# Minibinder design against an archaeal NIP7 pre-PUA domain protein

The target was an archaeal protein annotated as a 60S ribosome subunit biogenesis protein NIP7 pre-PUA domain-containing protein, possibly represented here by a single domain.

Target sequence: MMEGRFLNAKEKKPIYSALENQFGVLQKFDSALWMNAKKRVYLVNNDIAEFPIGQIRVDSFGLYIGEFLDPAFRPSVEGSQFISHLATKNILDLTEEQVRLYFQGDAFQIDQSLRGLFLLRSGDDIIGCAAAKDGMLINFHPKTRRIQHFHD

Starting binder, 90 residues: NRYAILELANIKVRADNPEQVALVVELIAKMLYVALKEHGLTLEELKEAIKKQKVTPPGSEKEYKEALKKAIKKYPKDDAKIIKEVVDSL

Backbone model:
Amino acid sequence: MMEGRFLNAKEKKPIYSALENQFGVLQKFDSALWMNAKKRVYLVNNDIAEFPIGQIRVDSFGLYIGEFLDPAFRPSVEGSQFISHLATKNILDLTEEQVRLYFQGDAFQIDQSLRGLFLLRSGDDIIGCAAAKDGMLINFHPKTRRIQHFHD
Amino acid sequence: NRYAILELANIKVRADNPEQVALVVELIAKMLYVALKEHGLTLEELKEAIKKQKVTPPGSEKEYKEALKKAIKKYPKDDAKIIKEVVDSL
């Protein structure tokens, strides 16, 4: 079973490349990156990077910022908010209706020219990340809550 | 700030023997020290973060408290006192 690890400079490079390509984020984080076996990435203070983490069982620690889906990086809600002030592209402002569809787990139509991962903004708030493909914004929110409310 | 609290919330580690108990306690102490010094969290903010995030100390109470005494020796006296009080509140 593969355990998590702190990423070295070579391993961080594709994550930073993904953030630049997807969102225009050019600044590197002044933190260590730890990635678990499920490819979830955490920000960890540099002083902690010297810790012999491999001698204990670690499922998670630090700030969860997203999942590395080589060559893409899909930020978590917290990761999206963390990088939002550095992002210069692929930020999509949603209407109230689109926000409702997003939280219901529904895909919805968007401009067919939009492609790739987008940070989603409702007013002043980043609410997550989604993929634009084939004229649709595809979200990963489960649809179980929509089924629960369809009788209302 | 909020990110420092979220870092503490994600601590999920296990210790299967006394040597690993000591390492987990060292990790927890170091993360608290960083939250204290780099993010400026107060004693009460640290206690609340650990309580709300259900951080569970490893091993028996005796084991982790003895490990804690050793782990905090490397920190300045006032900081070590705060870290100890936070961990003792678990």

The target's site included a strand edge running from R57 to F61, a hydrophobic patch around I48, F51 and I56, the polar pair N45 and D47, and a surface around L63 and F82.

All structures and binding outcomes here were computed predictions, with no affinity measurements behind them. Each trial changed the binder and was compared with the parent sequence, the best design up to that point. Changes were carried forward only where stated.

## Trial 1: L23V, E26Q, L27V

Together, L23V, E26Q and L27V were predicted to destabilize the complex strongly. All the original residues, in binder helix 2, had rested on target F51, with the leucines also covering target I53 and I56. Shorter valines may have left this patch poorly filled, but the variant could not be placed reliably.

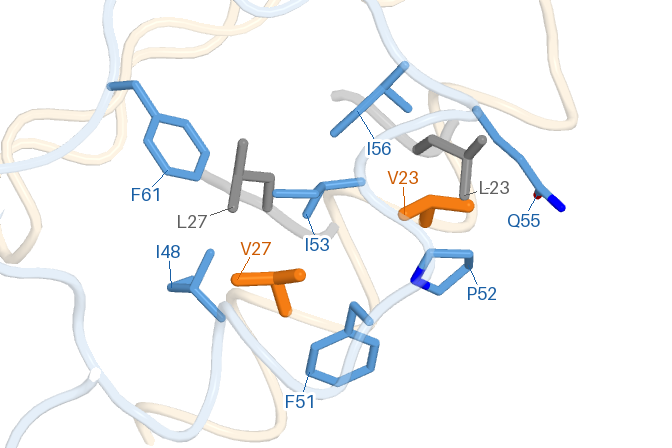
Binder changes L23V and L27V near target F51, I53 and I56, with old side chains gray, new ones orange and target residues blue. These views use one predicted model apiece and draw its polar contacts as dashes; the description keeps to bonds found in a majority of the models.

## Trial 2: E7L, K12R, V13M

The changes E7L, K12R and V13M were predicted to destabilize the complex. Binder E7, in helix 1, had touched target G62. In the binder's strand, K12 had paired with the backbone of target D59 and S60, and V13 had contacted target V58. Losing a strand-favoring valine may have hurt, though no dependable pose emerged to check this.

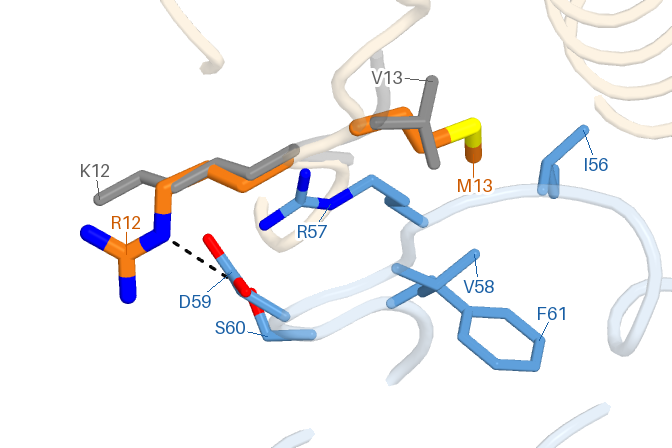
Binder changes K12R and V13M near target V58, D59 and S60.

## Trial 3: Y3F, L6Q, E38Q

Combining Y3F, L6Q and E38Q was predicted to stabilize the complex, and this became the parent sequence. In binder helix 1, F3 kept target L63 and F82 and added Q81, while binder Q6 kept target E78 but lost L63. In helix 2, binder Q38 still hydrogen-bonded to target N45 and now also to D47. Replacing charge repulsion with a hydrogen bond plausibly helped, although no change was tested alone.

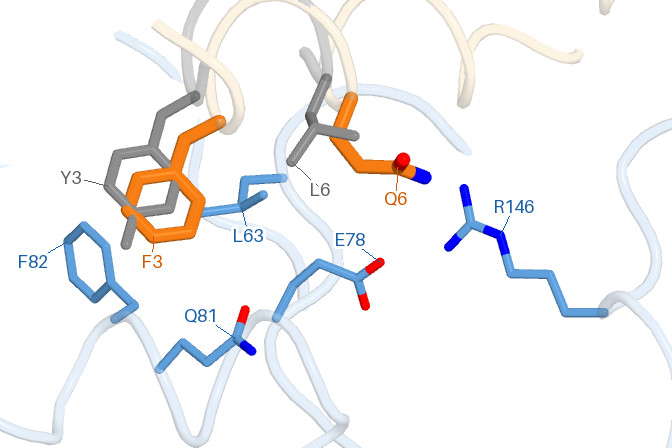
Binder changes Y3F and L6Q near target L63, E78, Q81 and F82.

## Trial 4: I11L, A67L

The pair I11L and A67L was predicted to stabilize the complex and was carried forward. Binder L11, in the strand, settled against target F61, which isoleucine had only grazed, and binder K12 gained contact with target D59. Binder M31, however, lost target F61. Binder position 67, in helix 4, had no persistent target contact either way, so any contribution was probably indirect.

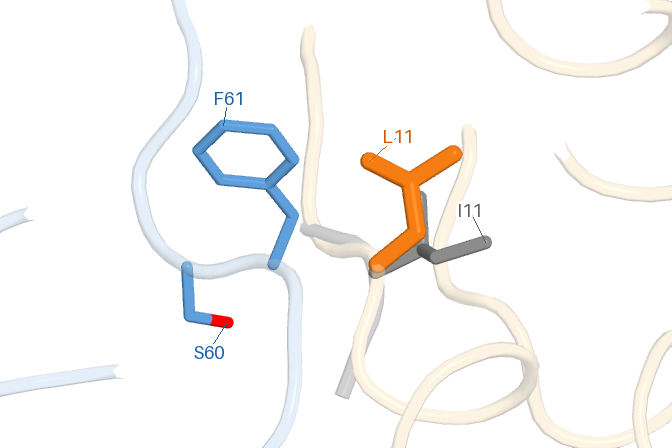
Binder change I11L beside target S60 and F61.

## Trial 5: E7Q, K30L, H39Y

Introducing E7Q, K30L and H39Y was predicted to stabilize the complex, giving a new parent sequence. Binder Q7 traded a hydrogen bond to the target N45 backbone for contact with L63. Binder L30 left target D47 and lay against I48 and F51, a suitable setting for leucine. Binder Y39 hydrogen-bonded to target N45, which histidine had scarcely reached. Any of these could have contributed.

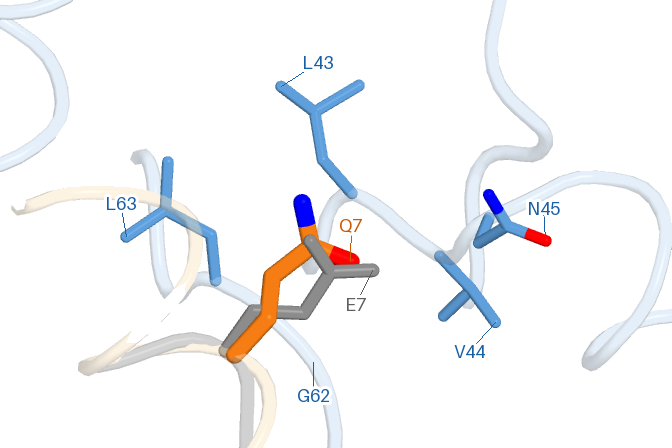
Binder change E7Q near target N45, G62 and L63.

## Trial 6: N10Y, L23F, V24A

For N10Y, L23F and V24A, the prediction was a strongly destabilized complex. In the binder's loop, Y10 kept backbone pairing with target G62 but lost asparagine's side-chain hydrogen bond to it. Binder F23 lost target F51, and binder A24 hardly reached target I56. Both polar anchoring and hydrophobic fit may have suffered.

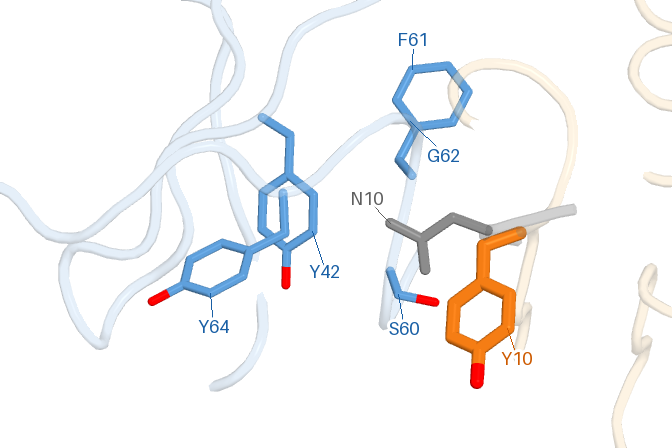
Binder change N10Y near target Y42, F61 and G62.

## Trial 7: R14E, L23K, D78E

The set R14E, L23K and D78E was predicted to destabilize the complex. Binder position 14 switched its salt bridge from target D59 to R57. Binder K23 retained target F51 and I56 and hydrogen-bonded to the P52 backbone, but putting a charge on this greasy patch may have been costly. Binder position 78, in helix 5, had no lasting target contact before or after.

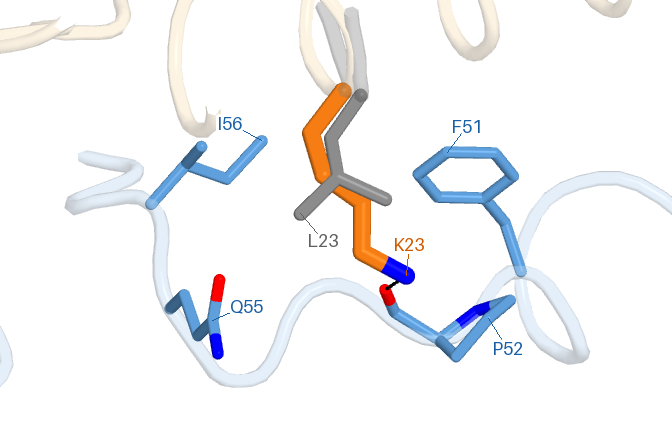
Binder change L23K near target F51, P52 and I56.

## Trial 8: L11H, Q20H

Pairing L11H with Q20H was predicted to destabilize the complex greatly. Binder H11 contacted target F61, which leucine only brushed in this parent sequence, and binder H20 added a hydrogen bond to the target Q55 backbone. Binder N10, meanwhile, shifted its backbone bonding from target G62 to S60. A polar ring at binder position 11 may have disturbed the strand's seating.

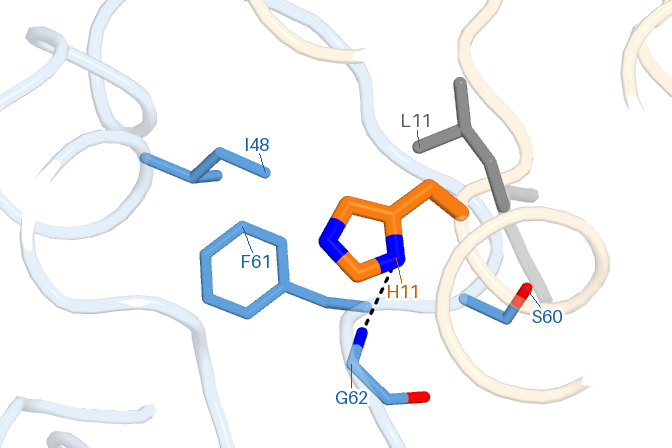
Binder change L11H near target S60, F61 and G62.

## Trial 9: K12L, V34Y, Y39D

With K12L, V34Y and Y39D, the complex was predicted to be strongly destabilized. Binder L12 preserved the strand pairing. In helix 2, binder Y34 exchanged target N45 and I48 for D47, and binder D39 lost the hydrogen bond to target N45. These losses, and an added acid near target D47, offered plausible causes.

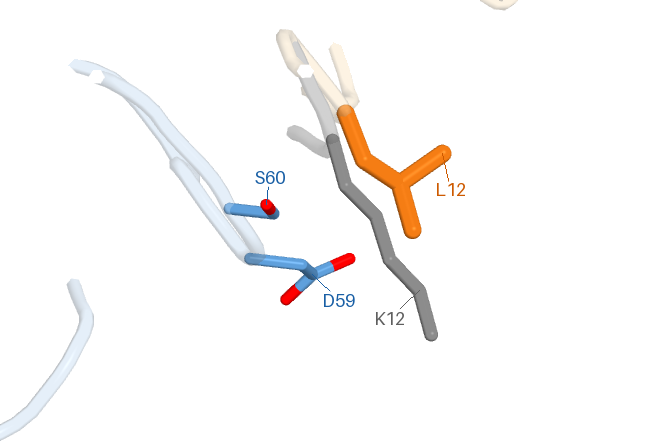
Binder change K12L beside target D59 and S60.

## Trial 10: Q7L, L23I, M31Q

The changes Q7L, L23I and M31Q were predicted to destabilize the complex severely. Each position kept its target partners, so the contacts did not explain the result. One possibility was that polar binder Q31 suited target I48 less well than methionine had.

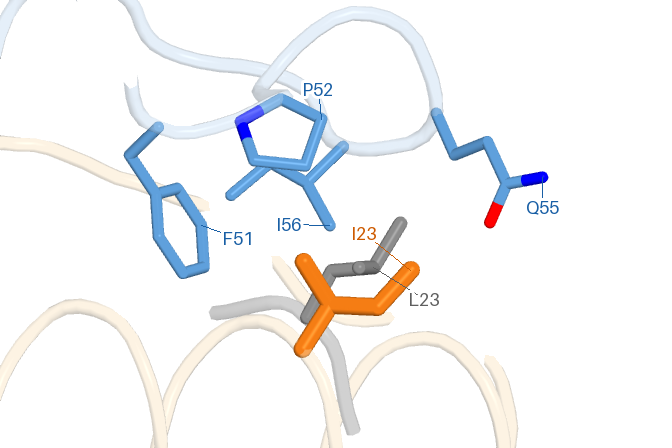
Binder change L23I near target F51, Q55 and I56.

## Trial 11: Q7R, V13A, L27A

Making Q7R, V13A and L27A was predicted to destabilize the complex substantially. Binder R7 lost target G62, and binder A13 lost target I56. Binder A27 still touched target F51, but binder L23 no longer did. The small alanines probably left the hydrophobic interface underfilled.

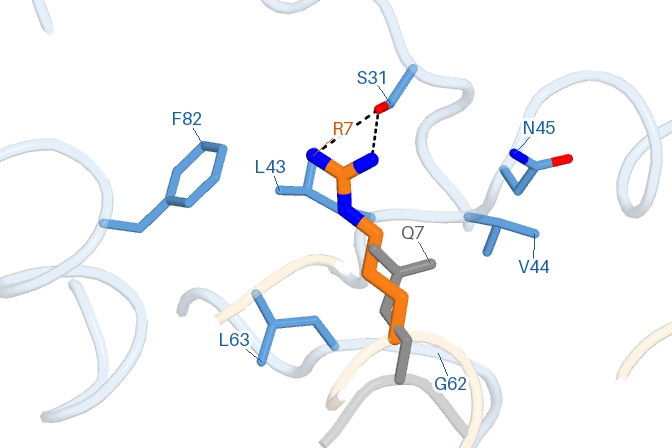
Binder change Q7R near target N45, G62 and L63.

## Trial 12: V13D, Q20S

For V13D with Q20S, a large destabilization of the complex was predicted. Binder D13 gave up valine's contacts with target I56 and V58 and only skimmed R57, while binder S20 largely withdrew from target I56. Aspartate's charge likely fitted poorly among these nonpolar side chains.

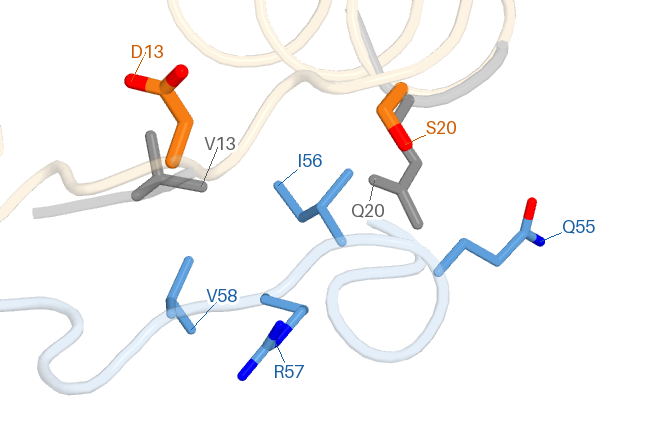
Binder changes V13D and Q20S near target I56, R57 and V58.

## Trial 13: Q20L, E26F, L27Y

Together, Q20L, E26F and L27Y were predicted to destabilize the complex strongly. Binder Q20 had contacted target I56, and binder E26 and L27 had contacted target F51. The aromatic rings may have crowded this patch, but the variant's position was too uncertain to tell.

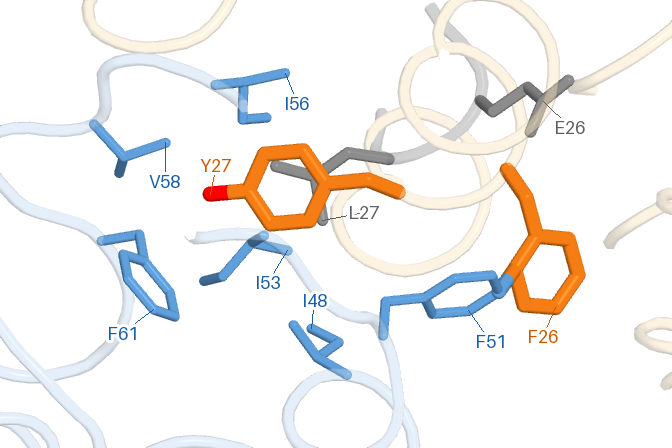
Binder changes L27Y and E26F near target F51, I53 and I56.

## Trial 14: L11F, V34H

The pair L11F and V34H was predicted to destabilize the complex greatly. Binder F11 rested on target F61, and binder H34 hydrogen-bonded to target N45 but lost I48, as tyrosine had. Binder L30 also lost target F51. The new contacts apparently did not compensate for poorer packing along helix 2.

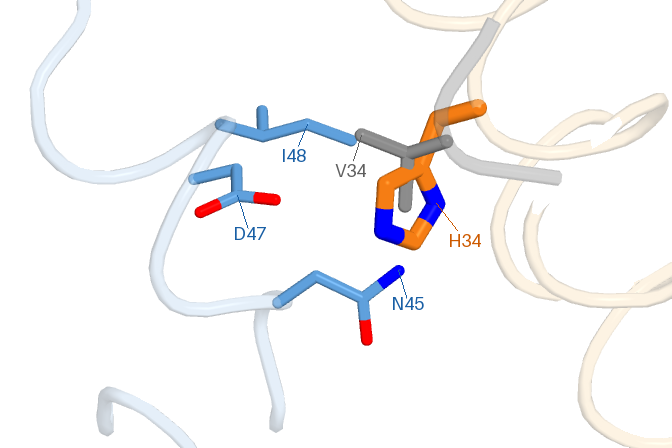
Binder change V34H near target N45, D47 and I48.

## Trial 15: F3A, Q7A, Y39N

Combining F3A, Q7A and Y39N was predicted to destabilize the complex. Binder A3 lost target Q81 and F82 and only grazed L63, while binder N39 fell short of target N45. Binder A7 kept its partners, which suggested that removing the aromatic side chains mattered more.

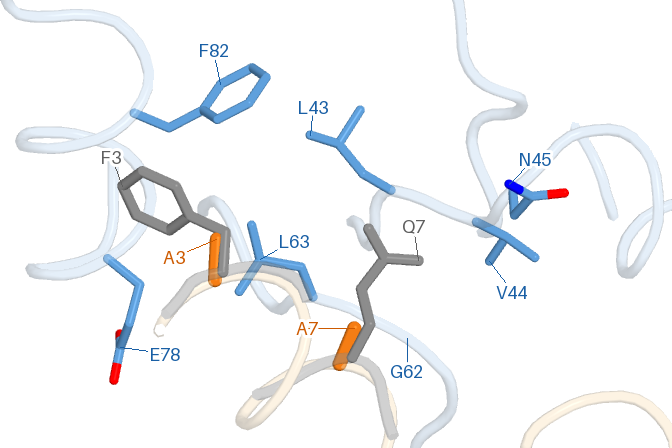
Binder changes Q7A and F3A near target G62, L63 and F82.

## Trial 16: N10A, Q38E

With N10A and Q38E, the prediction was a destabilized complex. Binder A10 lost the hydrogen bonding to target G62, and its backbone bonded to S60 instead. Binder E38 kept target N45 but again put a negative charge beside D47. Either effect could have accounted for the result.

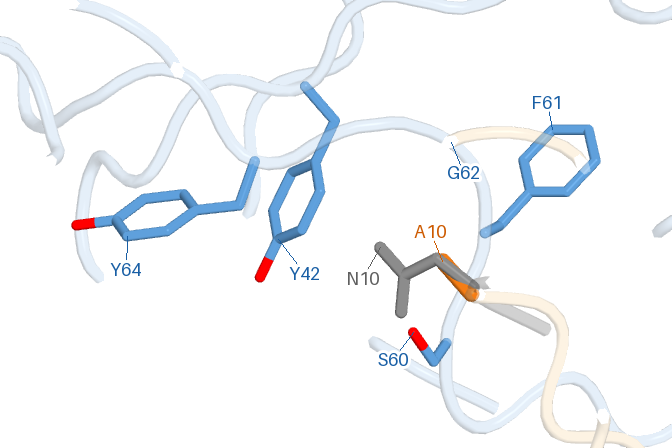
Binder change N10A near target S60, F61 and G62.

## Trial 17: F3Y, V13L, L30K

The set F3Y, V13L and L30K was predicted to destabilize the complex. Binder Y3 lost target Q81, and binder K30 left target I48 and F51 for D47. Binder L13 kept its partners, though binder D16 lost a salt bridge to target R57. Reduced hydrophobic coverage was a plausible cause.

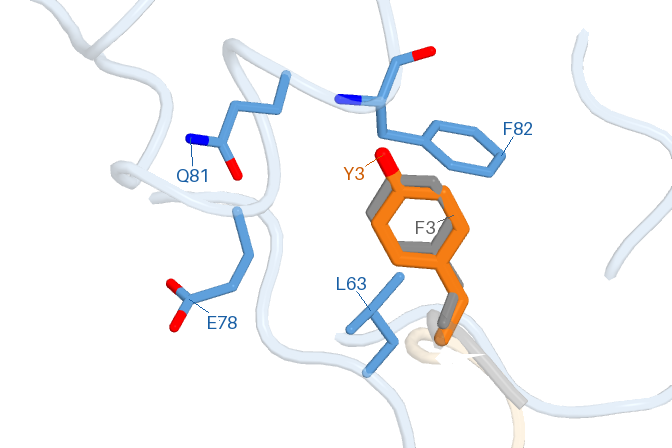
Binder change F3Y near target L63, Q81 and F82.

## What the predictions favored

The best design came from trial 5 and carried Y3F, L6Q, E7Q, I11L, K30L, E38Q, H39Y and A67L. Together these changes were predicted to stabilize the complex greatly relative to the start, with a confidently modelled interface.

Final binder: NRFAIQQLANLKVRADNPEQVALVVELIALMLYVALKQYGLTLEELKEAIKKQKVTPPGSEKEYKELLKKAIKKYPKDDAKIIKEVVDSL

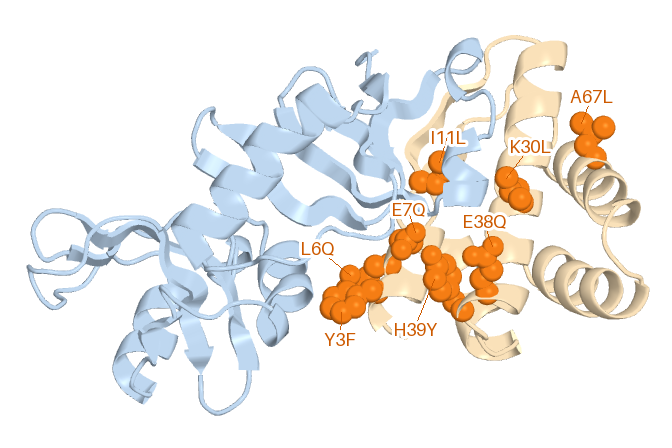
The whole final complex, with the target pale blue, the binder pale orange and side chains differing from the start as orange spheres.

Because changes always came in groups, preferences at single positions remained inferences. The predictions favored a binder strand pairing through positions 12 and 14 with target R57, D59 and S60. Around it, they favored binder N10 hydrogen-bonding to target G62, leucine at binder position 11, and a compact binder V13 against target I56 and V58.

Along binder helix 2, they favored nonpolar, nonaromatic side chains (L23, V24, L27, L30, M31 and V34) over target I48, F51 and I56, followed by neutral hydrogen-bonding residues, binder Q38 and Y39, at the target's N45 and D47 pair. In helix 1, binder F3 suited target L63, Q81 and F82, with binder Q6 and Q7 alongside.

The predictions disfavored designs that shortened, charged or added rings to the binder's aliphatic positions, put acids at binder positions 38 or 39, or gained a hydrogen bond at the expense of covering target I48 and F51.